# Recognizing a Protochlorophyllide Reductase Subunit B-like Domain with a Minibinder

A glycine set between two phenylalanines is the most distinctive residue of this site: having no side chain, it leaves backbone accessible amid aromatic rings. It belongs to a light-independent protochlorophyllide reductase subunit B-like C-terminal domain-containing protein from unclassified Candidatus Omnitrophota.

Target sequence: MDWEKSVEEKFKRLLEKVPVFLRGMAEEKVSRKAESLAGKEGRPQVTEKDMVDAFFAETPFGFHGPMKNDMKDLGIDYTKYGHVR

Starting binder, 93 residues: SDDDGEGDPPGDAAELRALKVQMAALLAKAKAVKADPEATQAQVNALSITLASYQAKFERLKPIVSLKSVKRAVERDARNVFLLLFEMADKLN

A model of the two together, with the target as the first chain:
Amino acid sequence: MDWEKSVEEKFKRLLEKVPVFLRGMAEEKVSRKAESLAGKEGRPQVTEKDMVDAFFAETPFGFHGPMKNDMKDLGIDYTKYGHVR
Amino acid sequence: SDDDGEGDPPGDAAELRALKVQMAALLAKAKAVKADPEATQAQVNALSITLASYQAKFERLKPIVSLKSVKRAVERDARNVFLLLFEMADKLN
């Protein structure tokens, strides 16, 4: 499935924050979830919302705080997609 | 020597040694939760909250304390807890 170019770049930068030994699994789980979200709505491209929702869905609950900080550092406003500050 | 803690702040060295024990206990608990067919999402979330707290403490102590074998034990056990959390997320969903 195709990704918006800027979204794919942000995805890769967020993955760089994941420990190296987990990065492959995290990439697979998050990308699969993001593509599933786009596909459920019949959309041909993964958007920033799909990527953000996928990270929130696949990231263990206790790591949501650090993940939110990483998103802020990259200029990703997750709150516009309904996620709590 | 790498493991004698010479020159390390004594409070920080003691804290890292305590973290080694805590992380090993967390790994044992994560294994028990994974093996429990009645495990709940609340139990998995509690493990992840504890792991995040211990990981933050480890990252703070890591540049301060030299104790290399202690650091390796904490890293090994933290990695294993992470992997168990991912495996449990797959099973519960």
């Amino acid at each position: 499935m195709d990704w918006e170019k800027s979204v794919e770049e942000k995805f890769k930068r967020l993955l760089e924050k994941v420990p190296v030994f987990l990065r492959g699994m995290a990439e697979e789980k998050v990308s699969r979830k993001a593509e599933s979200l786009a596909g459920k709505e019949g959309r041909p491209q993964v958007t920033e919302k799909d990527m953000v929702d996928a990270f929130f869905a696949e990231t263990p609950f206790g790591f949501h705080g650090p993940m939110k900080n990483d998103m802020k550092d990259l200029g990703i406003d997750y709150t516009k997609y309904g996620h709590v500050r | 020597s790498d493991d004698d803690g010479e020159g390390d702040p004594p409070g920080d060295a003691a804290e890292l040694r305590a973290l080694k024990v805590q992380m090993a206990a967390l790994l044992a608990k994560a294994k028990a939760v994974k093996a429990d067919p009645e495990a709940t999402q609340a139990q998995v979330n509690a493990l992840s909250i504890t792991l995040a707290s211990y990981q933050a403490k480890f990252e703070r102590l890591k540049p301060i304390v030299s104790l290399k074998s202690v650091k390796r034990a904490v890293e090994r056990d933290a990695r294993n807890v992470f992997l168990l959390l991912f495996e449990m997320a797959d099973k519960l969903n």

All structures and binding effects described here come from calculation, not experiment. Each mutant is made from the current lead, initially the starting binder, and judged against it. Substitutions are always in the binder.

## 1. N45->Q + F82->I + F86->L

N45, on binder helix 2, touches target F61. On helix 3, F82 meets target L22 and F63, while F86 meets M25, K29 and P60. Predicted binding is far weaker, and the mutant cannot be placed reliably. Losing two aromatic rings may strip too much nonpolar surface, though the three effects are not separated.

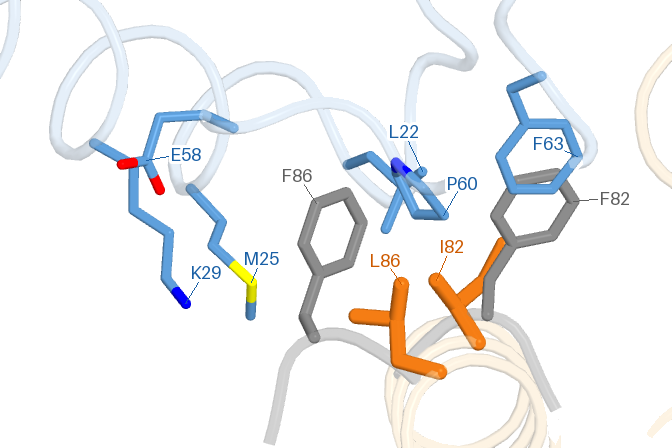
F82->I and F86->L near target L22, M25, K29, P60 and F63, with old side chains gray, new ones orange and target residues blue. These views use one predicted model apiece and draw its polar contacts as dashes; the text goes by what most predictions agree on, which may be fewer bonds.

## 2. F82->I

This time only the ring against target L22 and F63 is replaced. Predicted binding is essentially unchanged, and the current lead stays. Isoleucine keeps L22 but loses F63, suggesting that this position need not be aromatic.

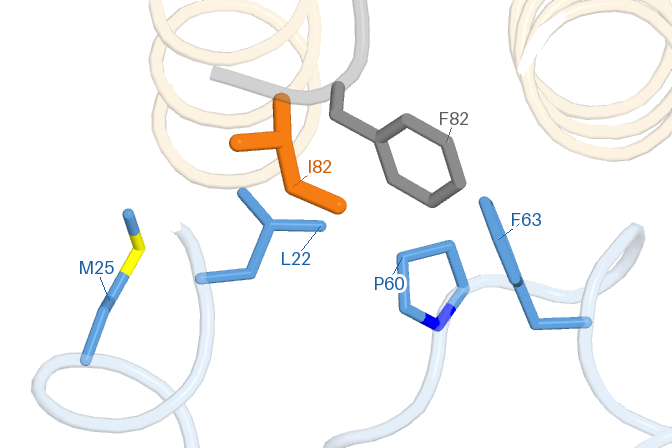
F82->I beside target L22, M25, P60 and F63.

## 3. A52->R

The methyl group of A52, on helix 2, lies against target G62 and F63. Arginine is expected neither to help nor to hurt, and is not retained. It trades G62 for target P66, while binder D90 approaches the like-charged target E58; gains and costs may cancel.

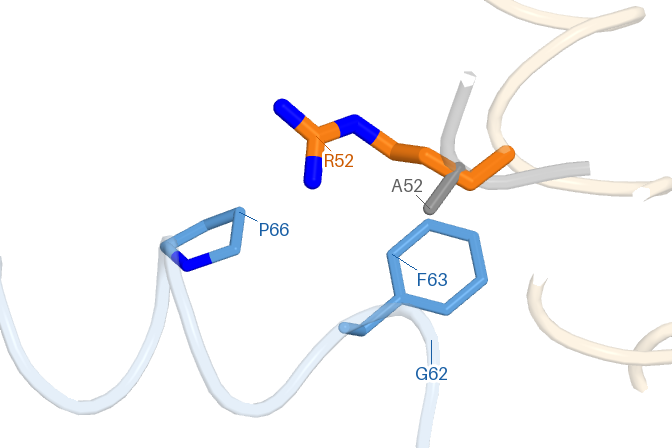
A52->R with target G62, F63 and P66.

## 4. L51->V

L51, also on helix 2, leans on target F63. The modelled interface holds steady, so leucine stays. Valine still reaches the ring, which probably explains why shortening is tolerated.

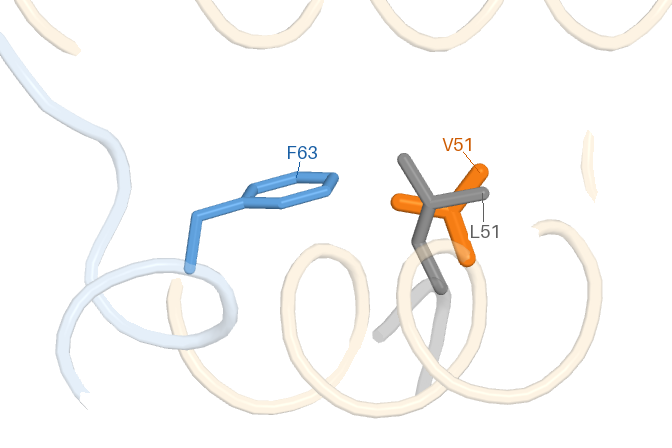
L51->V next to target F63.

## 5. S48->Y

S48, on helix 2, rests against target P60 and hydrogen-bonds to the backbone of G62. Tyrosine is expected to hurt badly. No dependable binding mode emerges, plausibly because a bulky ring cannot fit where serine approaches the backbone.

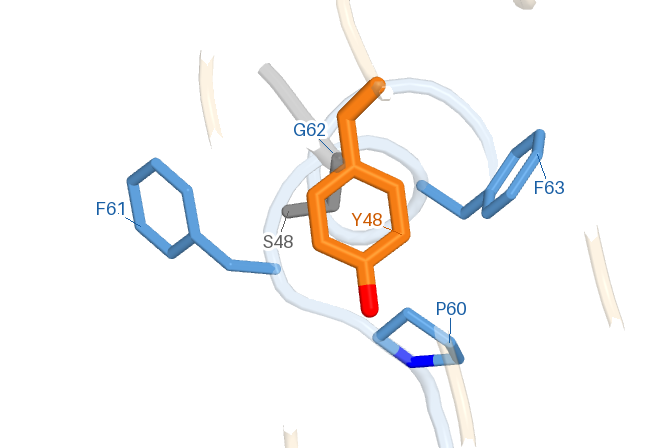
S48->Y at target P60, F61, G62 and F63.

## 6. F58->Y + F86->W

Binder F58, on helix 2, has no lasting target contact; F86 covers target M25, K29 and P60. The modelled interface improves, and this mutant becomes the current lead.

Y58 reaches target F21. W86 keeps M25 and K29, gives up P60 and hydrogen-bonds to the backbone of target E58, while binder R79 gains M25. The indole NH, a donor that phenylalanine lacks, is a plausible contributor, but either substitution could be responsible.

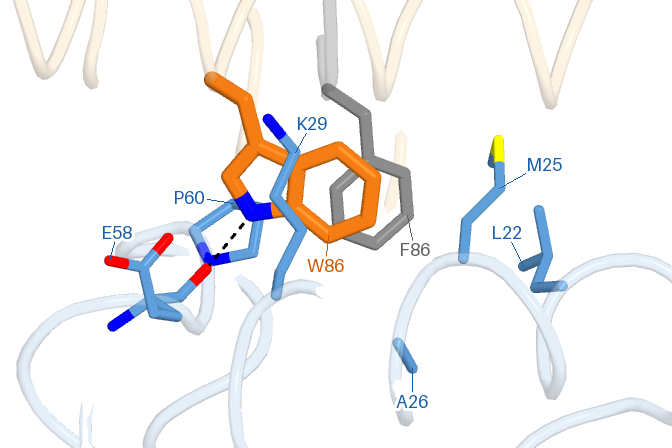
F86->W among target M25, A26, K29, E58 and P60.

## 7. S48->Y + Q55->M + E59->W

Along helix 2, S48 engages target P60 and G62, Q55 touches P19, F21 and F63, and E59 touches P19. Predicted binding is much weaker, with no trustworthy placement. Tyrosine at 48 may be sufficient cause, as in mutant 5, so little can be inferred about its companions.

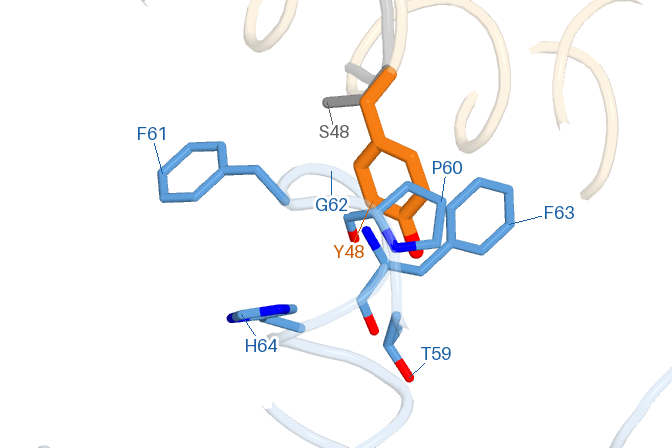
S48->Y, laid onto the earlier design's pose, near target residues T59 through H64.

## 8. S48->N + R79->E

S48 bonds to the target's G62 backbone, and R79, on helix 3, lies along target L22 and M25. The modelled interface deteriorates sharply, leaving the binder's position uncertain. Asparagine may miss serine's bonding geometry, the charge reversal may be unfavorable, or both.

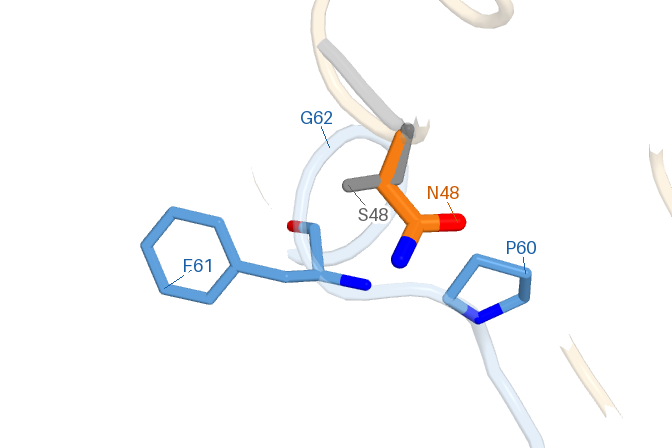
S48->N facing target P60, F61 and G62.

## 9. A89->N

A89, on helix 3, makes no persistent contact with the target. With asparagine, predicted binding is stronger, and the substitution joins the current lead. N89 hydrogen-bonds to the backbone of target A57, and binder W86 gains target A26. The longer polar side chain probably reaches a partner unavailable to alanine.

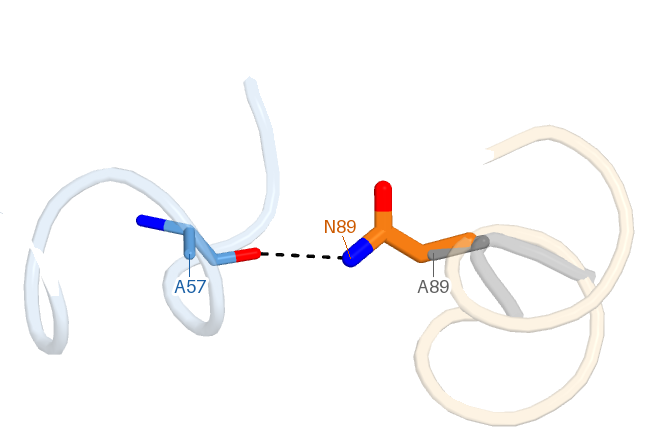
A89->N with target A57.

## 10. I49->R

I49, on helix 2, sits against the ring of target F61. Predicted binding becomes far weaker. Arginine only grazes F61 and G62, although binder S48 gains a hydrogen bond to the F61 backbone. A flexible, charged chain seems a poor replacement for compact hydrophobic contact.

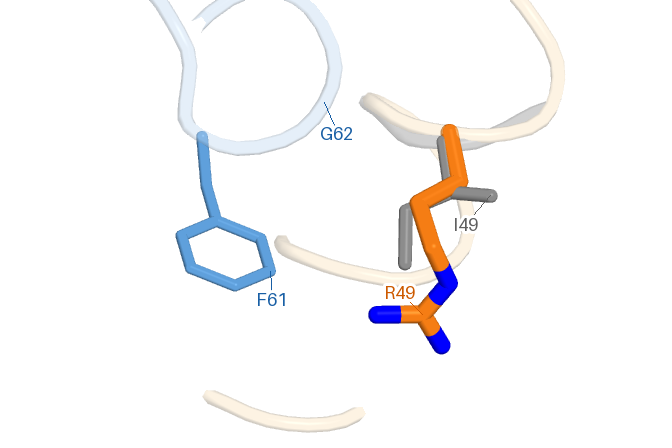
I49->R beside target F61 and G62.

## 11. A52->R

A52, still touching target G62 and F63, again becomes arginine, now in a binder carrying Y58, W86 and N89. Here the substitution is expected to hurt severely, and no convincing complex forms. The contacts do not explain the contrast with mutant 3; perhaps this interface has less freedom to shift around a long side chain.

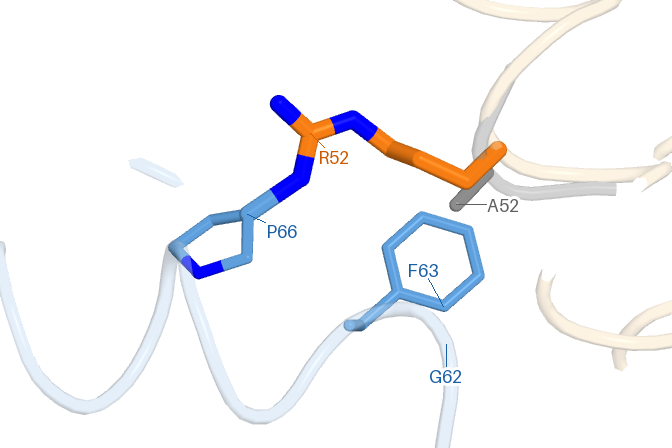
A52->R near target G62, F63 and P66.

## 12. S48->D + R79->G

The serine at target P60 and G62 is replaced along with the arginine against L22 and M25. The modelled interface deteriorates greatly, with no settled arrangement. Aspartate normally cannot donate a side-chain hydrogen bond, and glycine removes packing and can loosen a helix. Either could account for the loss.

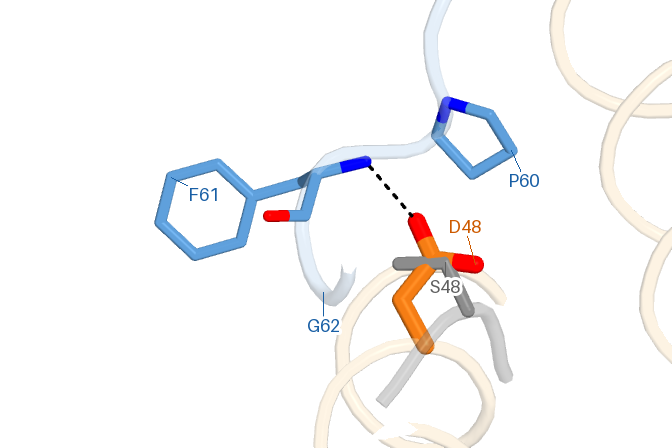
S48->D at target P60, F61 and G62.

## 13. Q55->V

Binder Q55 lies among target P19, F21 and F63. Predicted binding is far stronger with valine, making this the current lead. V55 keeps only F63, and binder W86 loses target A26, so added contact does not explain the gain. Valine may avoid the cost of burying a polar amide against nonpolar groups.

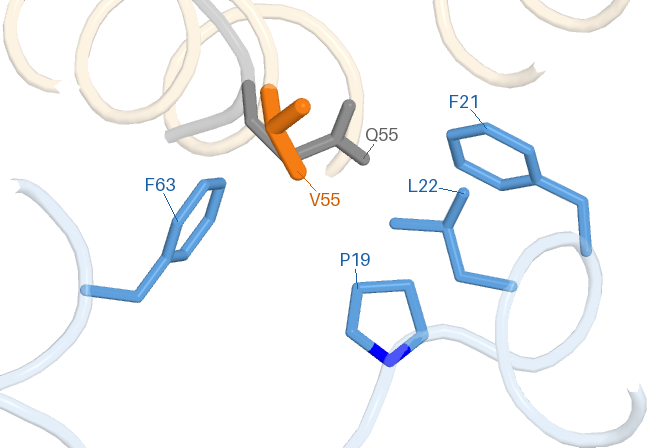
Q55->V among target P19, F21, L22 and F63.

## 14. S48->T + I49->Y + R79->P

S48 engages target P60 and G62, I49 meets F61, and R79 now touches F21 and M25. Together, the substitutions are expected to hurt greatly.

T48 keeps P60 without the G62 hydrogen bond, Y49 shifts to G62, and P79 meets F21 and L22. Binder V55, F82 and W86 gain contacts, but L85 loses target P60. The missing bond, the abandoned F61 ring and a proline within helix 3 are all plausible causes.

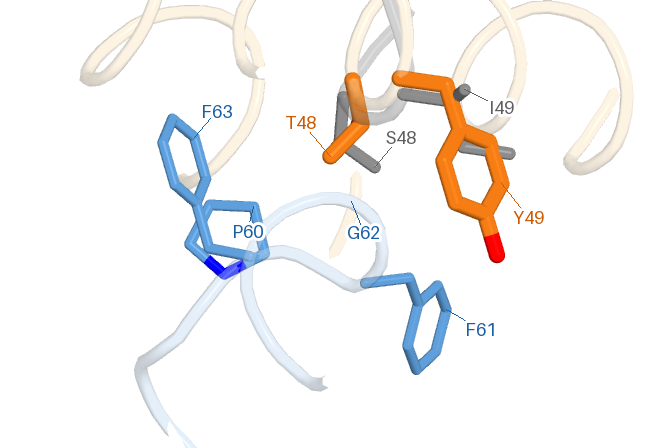
S48->T and I49->Y along target P60, F61, G62 and F63.

## 15. E75->Y + W86->E

On helix 3, E75 touches target F21, while W86 covers M25 and K29 and bonds to the E58 backbone. Much weaker predicted binding follows. Y75 keeps F21, but E86 retains only K29 and brings its negative charge near target E58. Binder L85 again loses P60, though V55 and F82 gain contacts. Exchanging the indole for an acid is the likelier cause, but is not tested alone.

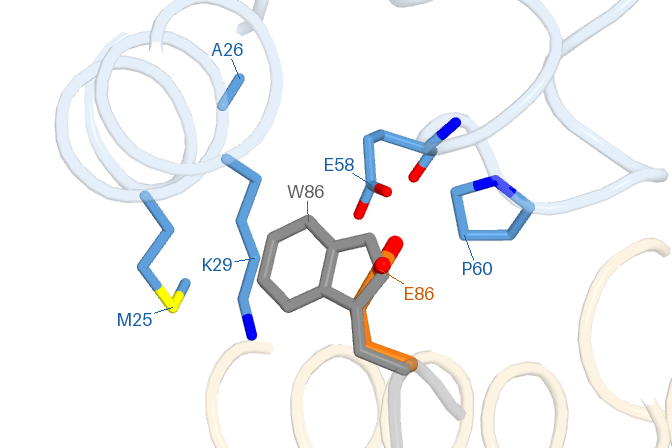
W86->E with target M25, A26, K29, E58 and P60.

## 16. N45->D + F82->L + L85->I

N45 touches target F61, F82 spans L22, P60 and F63, and L85, on helix 3, meets P60. The modelled interface improves, and all three substitutions enter the current lead.

D45 and I85 keep their partners, while L82 lies against target M25 and P60. Binder I49 gains target G62, V55 gains L22, and D90 forms a salt bridge with K29, although R79 loses F21. The benefit may come from a general resettling of both helices; no single substitution can be credited.

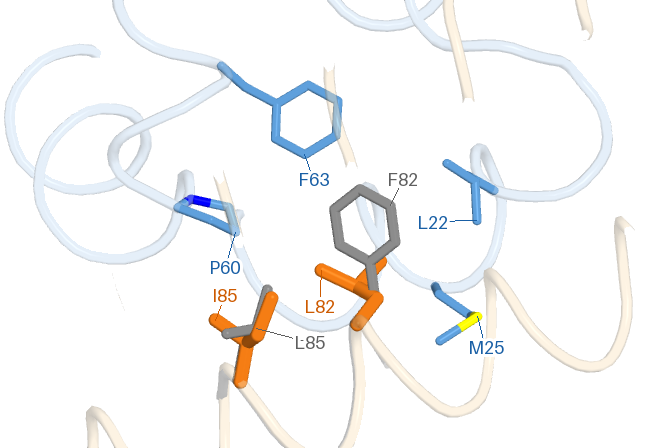
F82->L and L85->I near target L22, M25, P60 and F63.

## 17. A78->V

A78, on helix 3, adjoins target F21. Predicted binding stays about level, so alanine remains. Valine adds target L22 just as binder V55 loses it, suggesting that contact is merely redistributed.

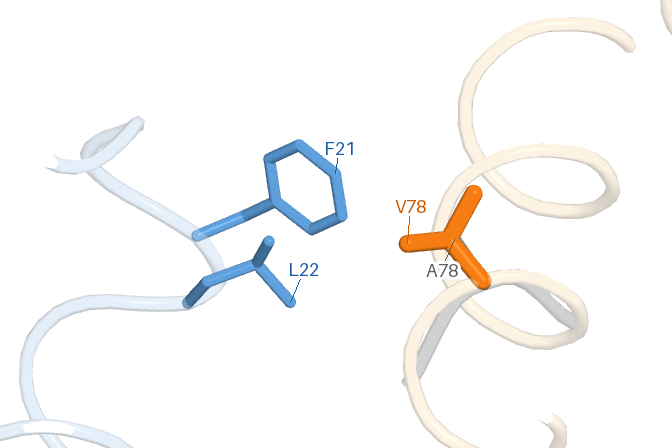
A78->V beside target F21 and L22.

## 18. E75->R + R79->K + I85->L

These binder residues touch target F21, M25 and P60, respectively. The modelled interface is comparable, and the mutant is set aside. Each contact survives, and K79 adds F21. Tolerance of the charge reversal suggests that position 75 offers F21 mainly its hydrocarbon stem.

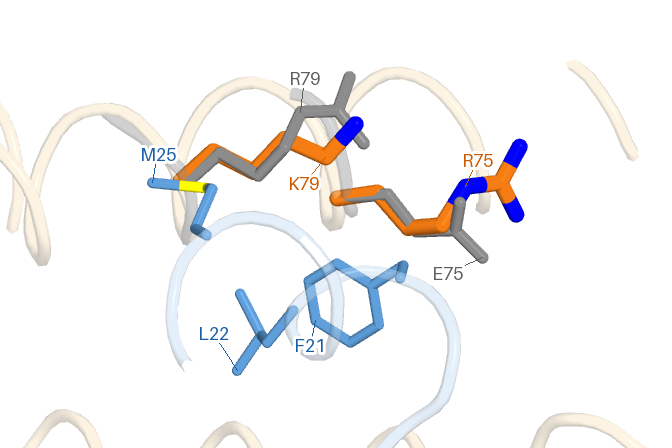
R79->K and E75->R with target F21, L22 and M25.

## 19. A39->M

A39 occupies a binder loop without sustained target contact. No appreciable effect on binding is expected, and the current lead stands. Methionine also finds no lasting partner, presumably because the loop is too distant.

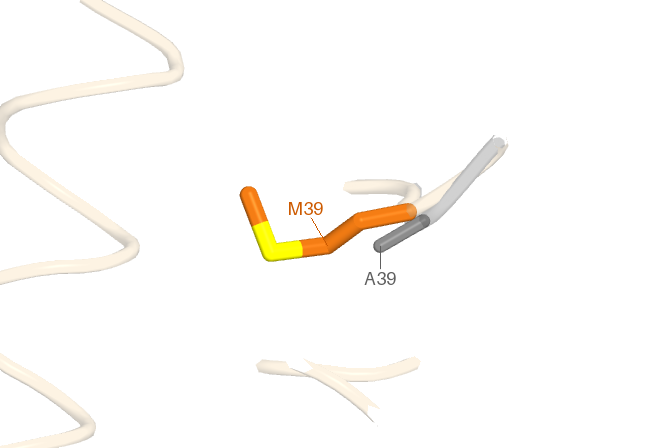
A39->M, with no target residue near enough to draw.

## What the target wants from a binder

The best design overall is mutant 16, whose predicted binding is far stronger than the starting binder's and whose interface is modelled with confidence. It carries N45->D + Q55->V + F58->Y + F82->L + L85->I + F86->W + A89->N.

Final sequence: SDDDGEGDPPGDAAELRALKVQMAALLAKAKAVKADPEATQAQVDALSITLASYVAKYERLKPIVSLKSVKRAVERDARNVLLLIWEMNDKLN

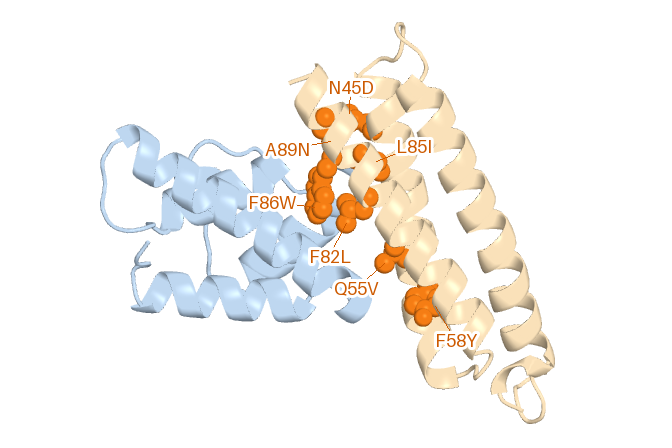
The final complex, with the target pale blue, the binder pale orange and side chains that differ from the start as orange spheres.

On binder helix 2, the predictions favor a close fit to the target's P60–F63 stretch. This means serine at 48 for the G62 backbone, isoleucine at 49 for F61, leucine or valine at 51 for F63, and alanine at 52. Small, nonpolar valine at 55 gives the largest gain from a single substitution, and Y58 extends the interface to target F21.

On helix 3, they favor aliphatic residues at 82 and 85 against target P60, and tryptophan at 86 to cover M25 and K29 while bonding to the E58 backbone. Binder D90 pairs with target K29, despite lying near E58. Asparagine at 89 is favored when introduced, although its hydrogen bond is not evident in the final complex.

The predictions disfavor replacing S48: every such mutant fares much worse, though only tyrosine is tested alone. They also argue against arginine at 49 or, in the later interface, at 52. Evidence from combined substitutions adds caution about an acid at 86, and about glutamate, glycine or proline at 79.